# Design review: a minibinder against Paenibacillus acyl-CoA thioesterase

Target, acyl-CoA thioesterase from Paenibacillus: MQEMTQDKWHRHELRVRYAETDQMGVVYHANYLAWLEIGRTELIRDLGFPYRKVEEMGLLLPVTEANLVYKKPARYDDLVQVLTRVTQLSGVRLQFGYEIRHGESEELLVTGTTSHVWVNPSWRPVRIEREAPELWALLASYMT

Starting binder: MSKFPPKVTVFTNKKGEKSFYLNGKLVPADREGPFPGEEYEERVVSLLTVEEARELLEELIAAQ

Here is the predicted structure of the unmutated complex.
């Protein structure tokens, strides 16, 4: 059992809204990407860096790639846990790993990753270690 | 829209069958994705030039 990995997961819980589902009550696949965004945004917020503050510091974090595996659907009115961790933090790059689980059964619904690059407002890559050393250190402590 | 960087999306089912999209439009495909009702993967690659997106699609299609 690898408890260190579990200790590094940020958890955000949400209730599936009707607007997120098709006419059969099944969540549209595109909404899972939005849930991943919520997960990483809330992780960084809990470190003391809401995205507004990060942007005020002159830092942007665009997505370069996303990978998802859809195993089982979430449905209208389910409780869902979005689990987020940092899987890579080096140079100008940041990668998050995700699990989306049913809130009651803990059944794994979706796994995923998102890959990002730190850029300034001119869209040039920047090294977060230099530009925001406190944020760098906090993200590094979350890495698994 | 030509003013936004192109985005390449690939769906893959458990049998390894793939569907390719450029900016949401299906590009020569035997089967449409997403594959509801089964396990499947989605890969989205962003921040590409038009030429990089075309080259990636050609590589992925040739590799199937």
């Amino acid at each position: 059992m690898q408890e260190m990995t579990q200790d590094k997961w940020h958890r955000h819980e949400l209730r599936v809204r009707y607007a997120e589902t098709d006419q059969m009550g099944v969540v549209y696949h595109a909404n899972y990407l939005a849930w991943l965004e919520i997960g990483r945004t809330e992780l960084i917020r809990d470190l003391g860096f809401p995205y507004r503050k990060v942007e005020e510091m002159g830092l942007l974090l665009p997505v370069t790639e996303a990978n998802l595996v859809y195993k089982k659907p979430a449905r209208y009115d389910d409780l869902v846990q979005v689990l987020t961790r940092v899987t890579q933090l080096s140079g100008v790059r940041l990668q998050f790993g995700y699990e989306i689980r049913h809130g009651e059964s803990e059944e794994l619904l979706v796994t995923g990753t998102t890959s990002h690059v730190w850029v300034n407002p001119s869209w040039r890559p920047v090294r977060i270690e230099r530009e925001a050393p406190e944020l760098w250190a906090l993200l590094a402590s979350y890495m698994t | 829209m030509s003013k936004f960087p192109p985005k390449v999306t690939v769906f893959t089912n458990k049998k390894g069958e793939k569907s390719f999209y450029l900016n949401g439009k299906l590009v020569p495909a035997d089967r449409e994705g997403p594959f509801p009702g089964e396990e499947y993967e989605e890969r989205v690659v962003s921040l590409l030039t038009v030429e990089e997106a075309r080259e990636l699609l050609e590589e992925l299609i040739a590799a199937q």

All structures and binding outcomes described here were computed, not measured.

## V44→K

Binder V44, in the fourth strand, made a backbone hydrogen bond with target A66. With lysine in its place, binding was expected to fall far below that of the starting design. The variant could not be placed reliably on the target. Lysine can form the same backbone bond, so the problem was probably its long, charged side chain or the loss of valine's preference for strands.

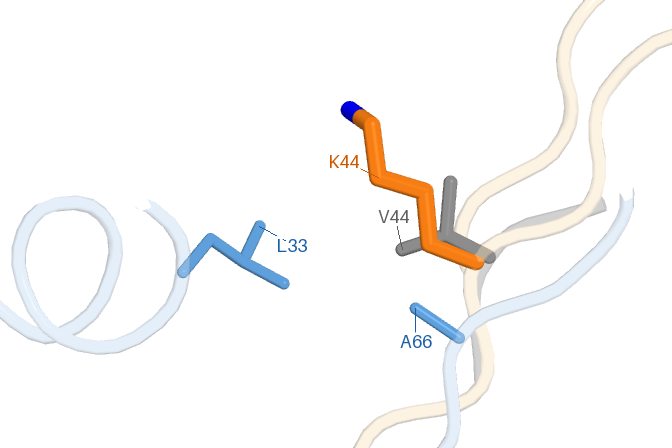
V44→K near target L33 and A66, with the old side chain in gray, the new one in orange and target residues in blue. In every panel, a dashed line is a polar contact in that particular model; some don't hold up in repeat predictions, and the text doesn't count them.

## E39→Q and V44→F

This variant changed binder E39, which lay against target V69 and formed a salt bridge with K71, along with V44, the backbone partner of target A66. Per the model, the pair probably impaired recognition severely. No dependable binding pose emerged. Glutamine gave up a charge and phenylalanine may have crowded the paired strands, but their effects could not be separated.

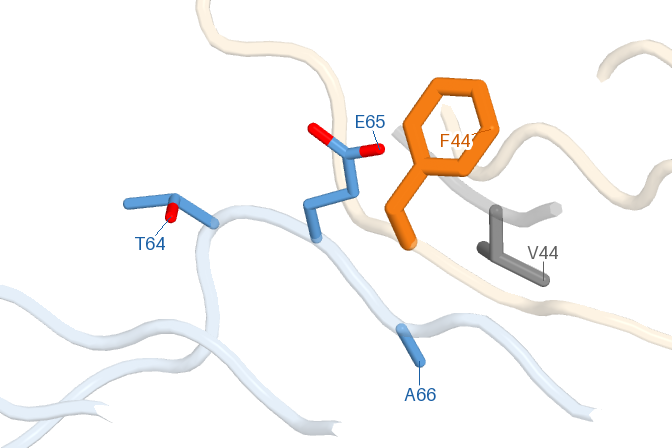
V44→F beside target T64, E65 and A66, with the variant laid onto the earlier design's pose.

## R43→K and L47→Y

Binder R43 rested against target E65 and N67 and formed a salt bridge with E65, while binder L47 sat in a loop without consistent target contact. With both substituted, the starting design was predicted to remain the better binder by far. The new contacts were uncertain. Keeping a positive charge at 43 was not enough in this pairing, though either lysine's shorter reach or the added tyrosine could have been responsible.

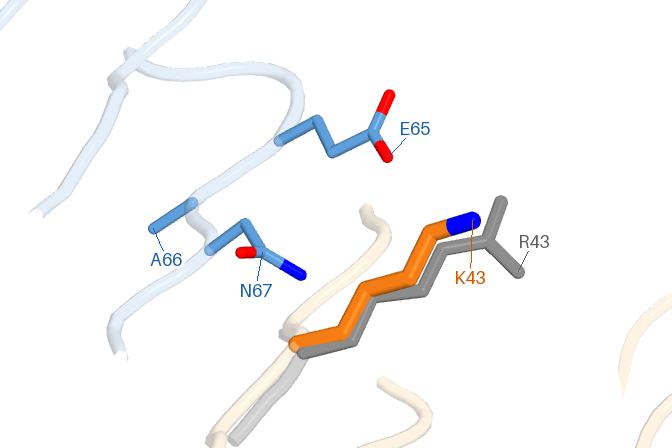
R43→K near target E65, A66 and N67.

## E42→D and L47→F

Here binder E42 was shortened and L47, still without a steady partner, became aromatic. E42 had paired its backbone with target L68 and had both touched and hydrogen-bonded to target Y70. The computed verdict was strongly destabilizing for binding, and the complex had no trustworthy arrangement. Aspartate may have fallen short of Y70, although this variant alone could not assign the loss.

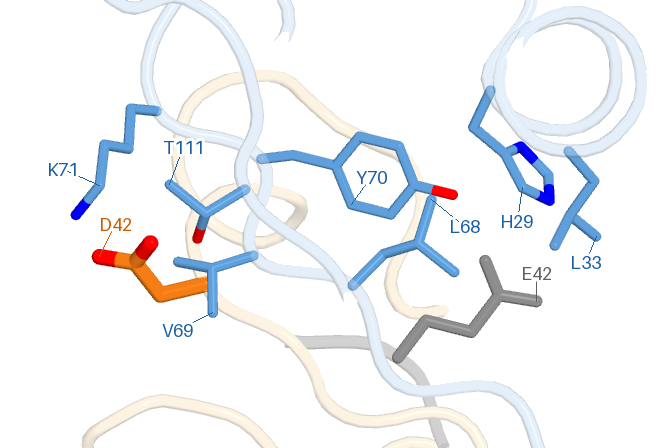
E42→D laid onto the earlier design's pose, among target residues including H29, L68 and Y70.

## F11→G and R43→H

Binder F11, in the first strand, leaned on target H29, and binder R43 supplied the salt bridge to target E65. Once the binder acquired both substitutions, the modelled complex was much less stable, and its geometry was unresolved. Removing an aromatic side chain and a dependable positive charge together may have weakened two separate parts of the interface.

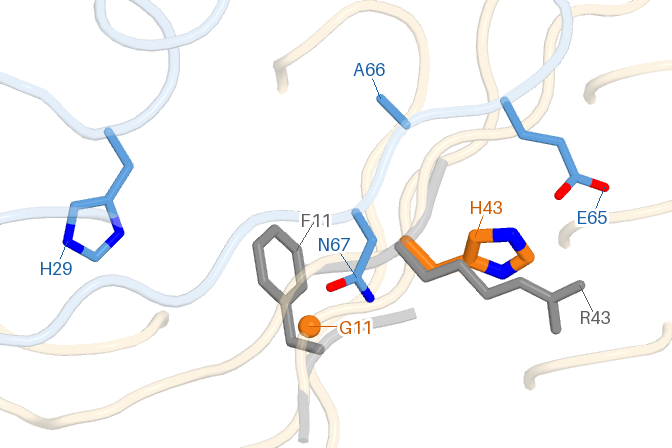
F11→G and R43→H with target H29, E65, A66 and N67.

## R43→H

The histidine substitution was next made alone, replacing the arginine that touched target E65 and N67. Binding was expected to decrease relative to the starting design. Binder H43 still lay against E65 and hydrogen-bonded to it, and binder E41 gained a hydrogen bond to target N67. These apparently did not make up for the salt bridge, which a mostly neutral histidine is poorly suited to form. The milder loss also suggested that F11→G had added to the previous variant's decline.

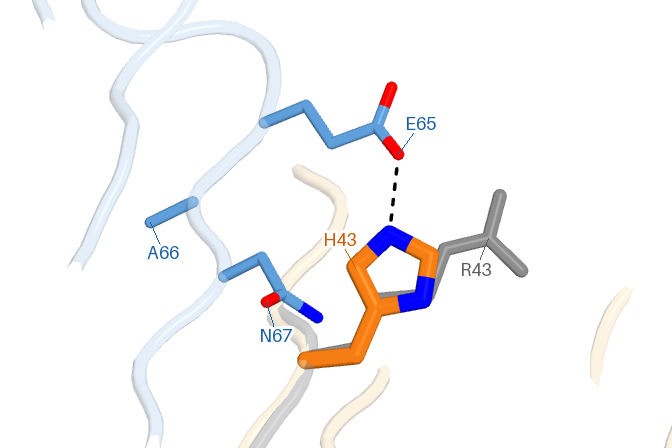
R43→H beside target E65, A66 and N67.

## R43→V

Valine replaced binder R43, the charged partner of target E65. According to the model, this probably caused a large loss of recognition, and no reliable pose remained. Valine suits a strand but offers neither a charge nor a side-chain hydrogen bond. Set beside the histidine result, this suggested that a polar link to E65 mattered more here than strand preference.

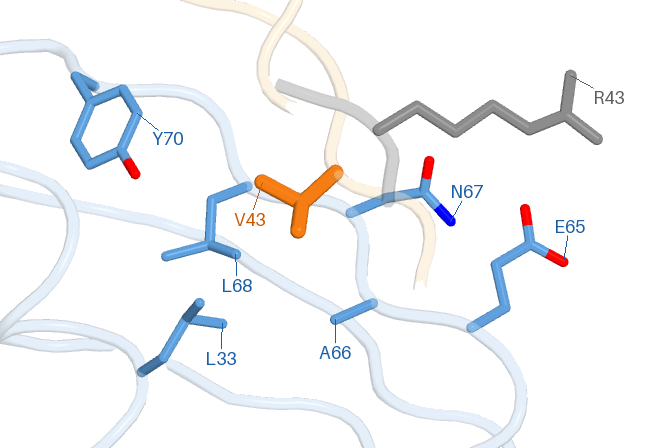
R43→V with nearby target residues, including E65, N67 and L68.

## S46→W

Binder S46, in the loop just past the fourth strand, made a backbone hydrogen bond with target T64. With tryptophan there, the starting design was still predicted to be the better binder. W46 kept that bond and spread across target V63, T64, E65 and A66. The wider contact did not pay off, perhaps because fitting a larger side chain strained the end of the strand pairing.

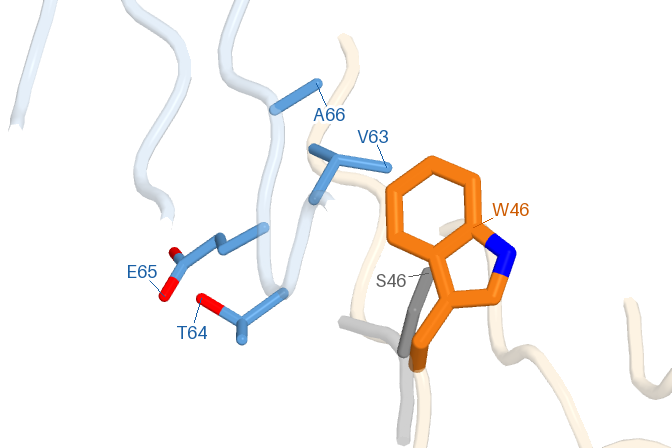
S46→W alongside target V63, T64, E65 and A66.

## S46→T

Threonine added just a methyl group to binder S46, the backbone partner of target T64. The substitution was predicted to be destabilizing for binding. T46 retained the hydrogen bond and also rested against T64, so the contacts did not explain the loss. Both substitutions at this position were consistent with a preference for a small residue.

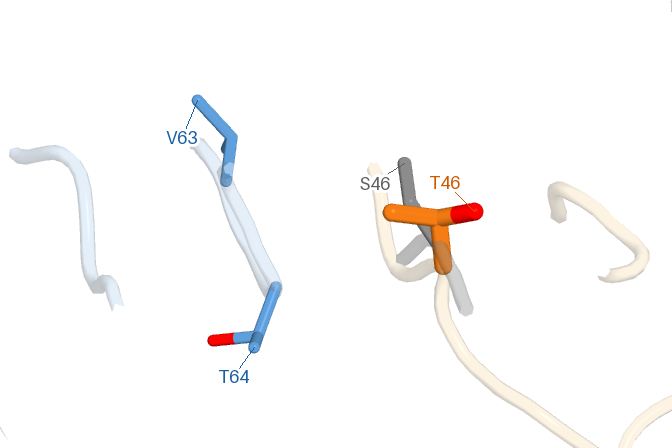
S46→T next to target V63 and T64.

## V50→E

Binder V50 lay in the first helix and had no lasting contact with the target. When it became glutamate, the complex was computed to be more stable, and this variant became the best design so far. E50 made no steady contact either. Glutamate generally suits the start of a helix better than valine does, so the benefit may have come through the binder's own fold.

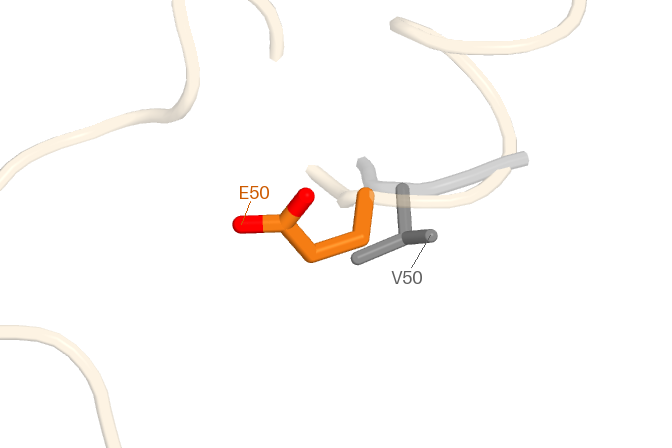
V50→E, with no target residue close enough to be drawn.

## F11→V

With E50 carried forward, valine replaced binder F11, whose ring had met target H29. Binding was expected to drop sharply relative to the best design so far. The variant had no well-defined position on the target. Hydrophobic character alone seemed insufficient: as the earlier glycine had hinted, the ring's size was probably needed to reach H29 or to support the binder's sheet.

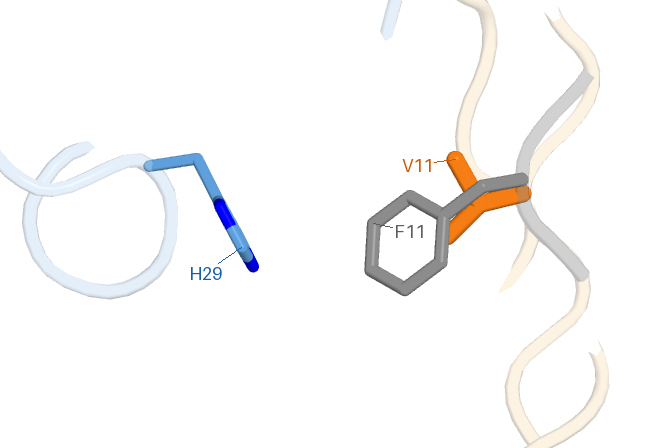
F11→V near target H29.

## E39→M

Methionine replaced binder E39, the loop residue that touched target V69 and paired its charge with K71. In the model, this probably impaired recognition. M39 lay against target H29 and Y70 instead, while binder Y40 shifted its packing from target Y70 to V69. The rearranged contacts appeared to be a poor trade for the salt bridge.

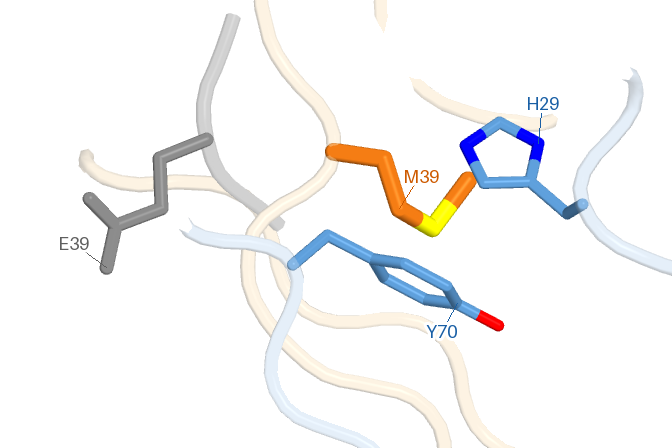
E39→M near target H29 and Y70, with the old binder laid onto the new pose.

## Y40→V and E42→I

Both of these binder residues had pressed against target Y70. Y40 also bonded to its backbone, while E42 hydrogen-bonded to Y70 and paired with the backbone of target L68. Against the double substitution, the best design so far was predicted to bind far better. The variant yielded no credible pose. Two strand-favoring residues apparently could not replace the aromatic and polar contacts around Y70, though the share of each was unknown.

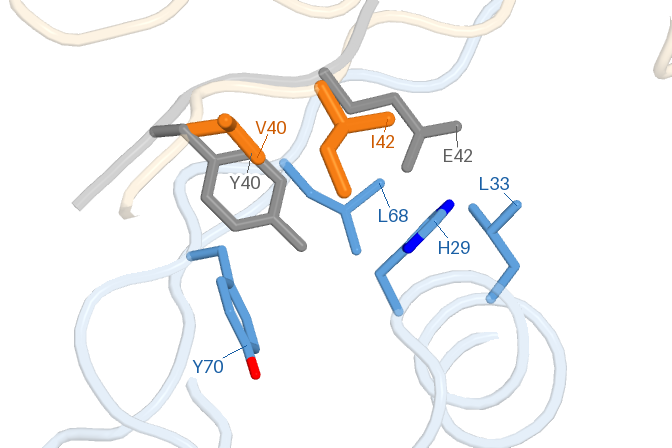
Y40→V and E42→I with target H29, L33, L68 and Y70.

## P5→T and P6→A

These substitutions removed adjacent prolines from a loop near the binder's N terminus, neither in regular contact with the target. The modelled verdict was stabilizing for binding, and both joined E50 in the best design so far. T5 and A6 also made no steady target contact, but binder L47 now settled against target P62 and W123. Freeing the backbone may have let the binder seat itself differently, although neither substitution could be credited alone.

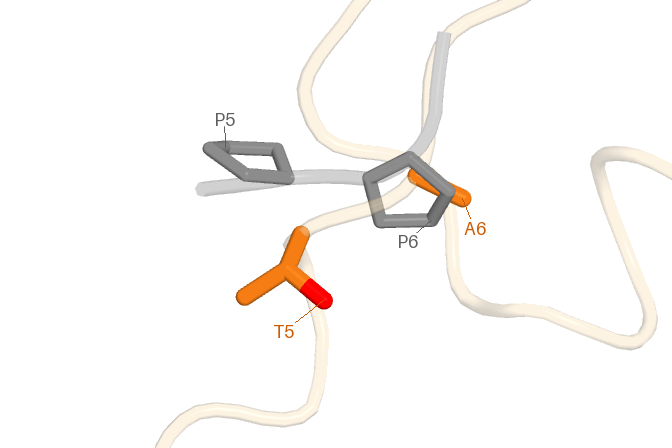
P5→T and P6→A, with no target residue near enough to show.

## E42→D

Aspartate was now introduced alone at binder E42, which had bonded to the backbone of target L68 and engaged target Y70. With this substitution, the predicted complex was far less stable, and no pose could be trusted. The charge was unchanged and only one methylene was lost, so glutamate's reach toward Y70 probably mattered. Aspartate's weaker preference for strands may have added to the cost.

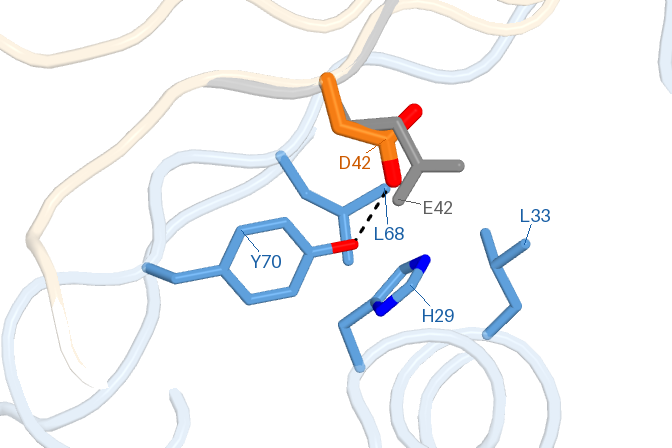
E42→D among target H29, L33, L68 and Y70.

## P34→S

Binder P34 sat in a loop and touched target H29. With serine there, binding was expected to decrease greatly relative to the best design so far. S34 had no persistent contact with the target. Proline probably provided both a nonpolar surface for H29 and the rigidity to hold the loop in place, and a flexible, polar serine would supply neither.

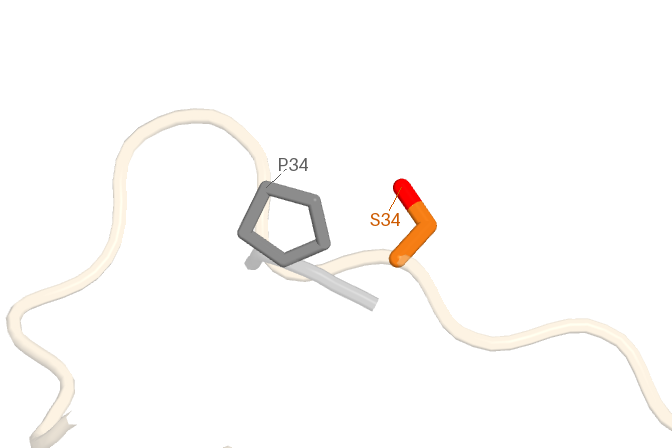
P34→S with the old binder laid onto the new pose and no target residue close enough to draw.

## E39→Q

On its own, this substitution kept roughly the shape of binder E39, the neighbor of target V69 and K71, but removed its charge. Per the model, it probably weakened recognition. Q39 still touched K71, but the salt bridge and the V69 contact were gone, and binder P34 lost its contact with target H29. Together with the methionine result, this pointed to negative charge as the useful feature at 39.

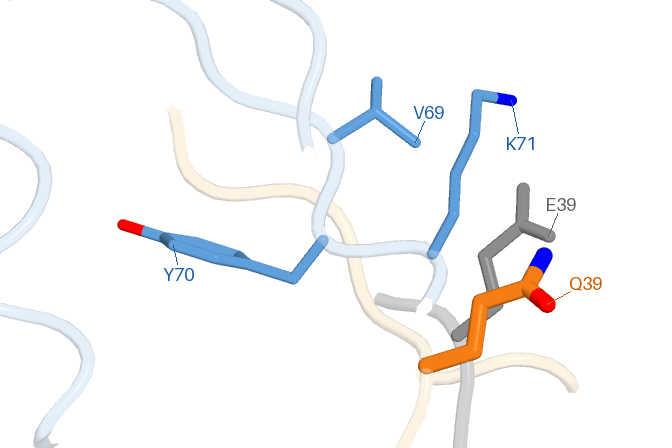
E39→Q beside target V69, Y70 and K71.

## P28→Y

Tyrosine replaced binder P28, a third-strand residue with no consistent target contact. The variant was predicted to outperform the best design so far, and the substitution was kept. Y28 did not engage the target steadily either, so the contacts offered no explanation. Proline lacks a backbone NH and often distorts strands, and its removal may have steadied the binder's sheet.

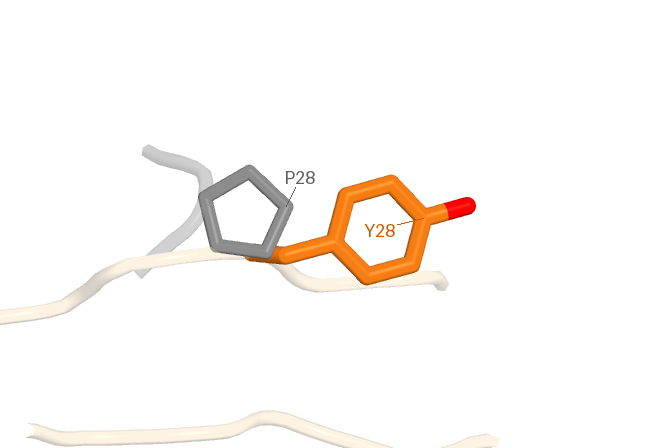
P28→Y, with no target residue within drawing range.

## The design with P5→T, P6→A, P28→Y and V50→E

Best design overall: MSKFTAKVTVFTNKKGEKSFYLNGKLVYADREGPFPGEEYEERVVSLLTEEEARELLEELIAAQ

This design was predicted to bind far better than the starting one, and its interface was modelled with confidence. None of its four substituted residues made steady contact with the target, so their benefit was probably indirect. The original hydrogen bonds and salt bridges remained, and binder L47 lay against target P62, V63 and W123.

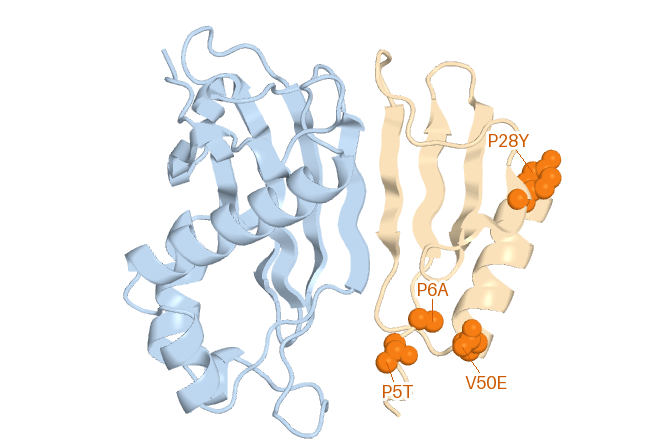
The whole final complex, with the target in pale blue, the binder in pale orange and side chains that differ from the start as orange spheres.

The predictions favored a binder that paired a strand with target residues 64 to 70, through backbone bonds from binder Y40, E42, V44 and S46 to target Y70, L68, A66 and T64, respectively. Along that stretch, they preferred glutamate at binder 39 for target K71, glutamate at 42 for target Y70 and arginine at 43 for target E65, with a compact valine at 44 and a small serine at 46. Binder F11 and P34 supplied the favored rings against target H29. Binder Y40 and L47 added packing, although neither was substituted alone.

The predictions disfavored neutralizing either salt bridge, shortening binder E42, placing lysine at 44, enlarging S46 or stripping the rings from 11 and 34. They favored keeping those interface side chains and seeking gains in the supporting fold, at prolines away from the target and at the start of the helix.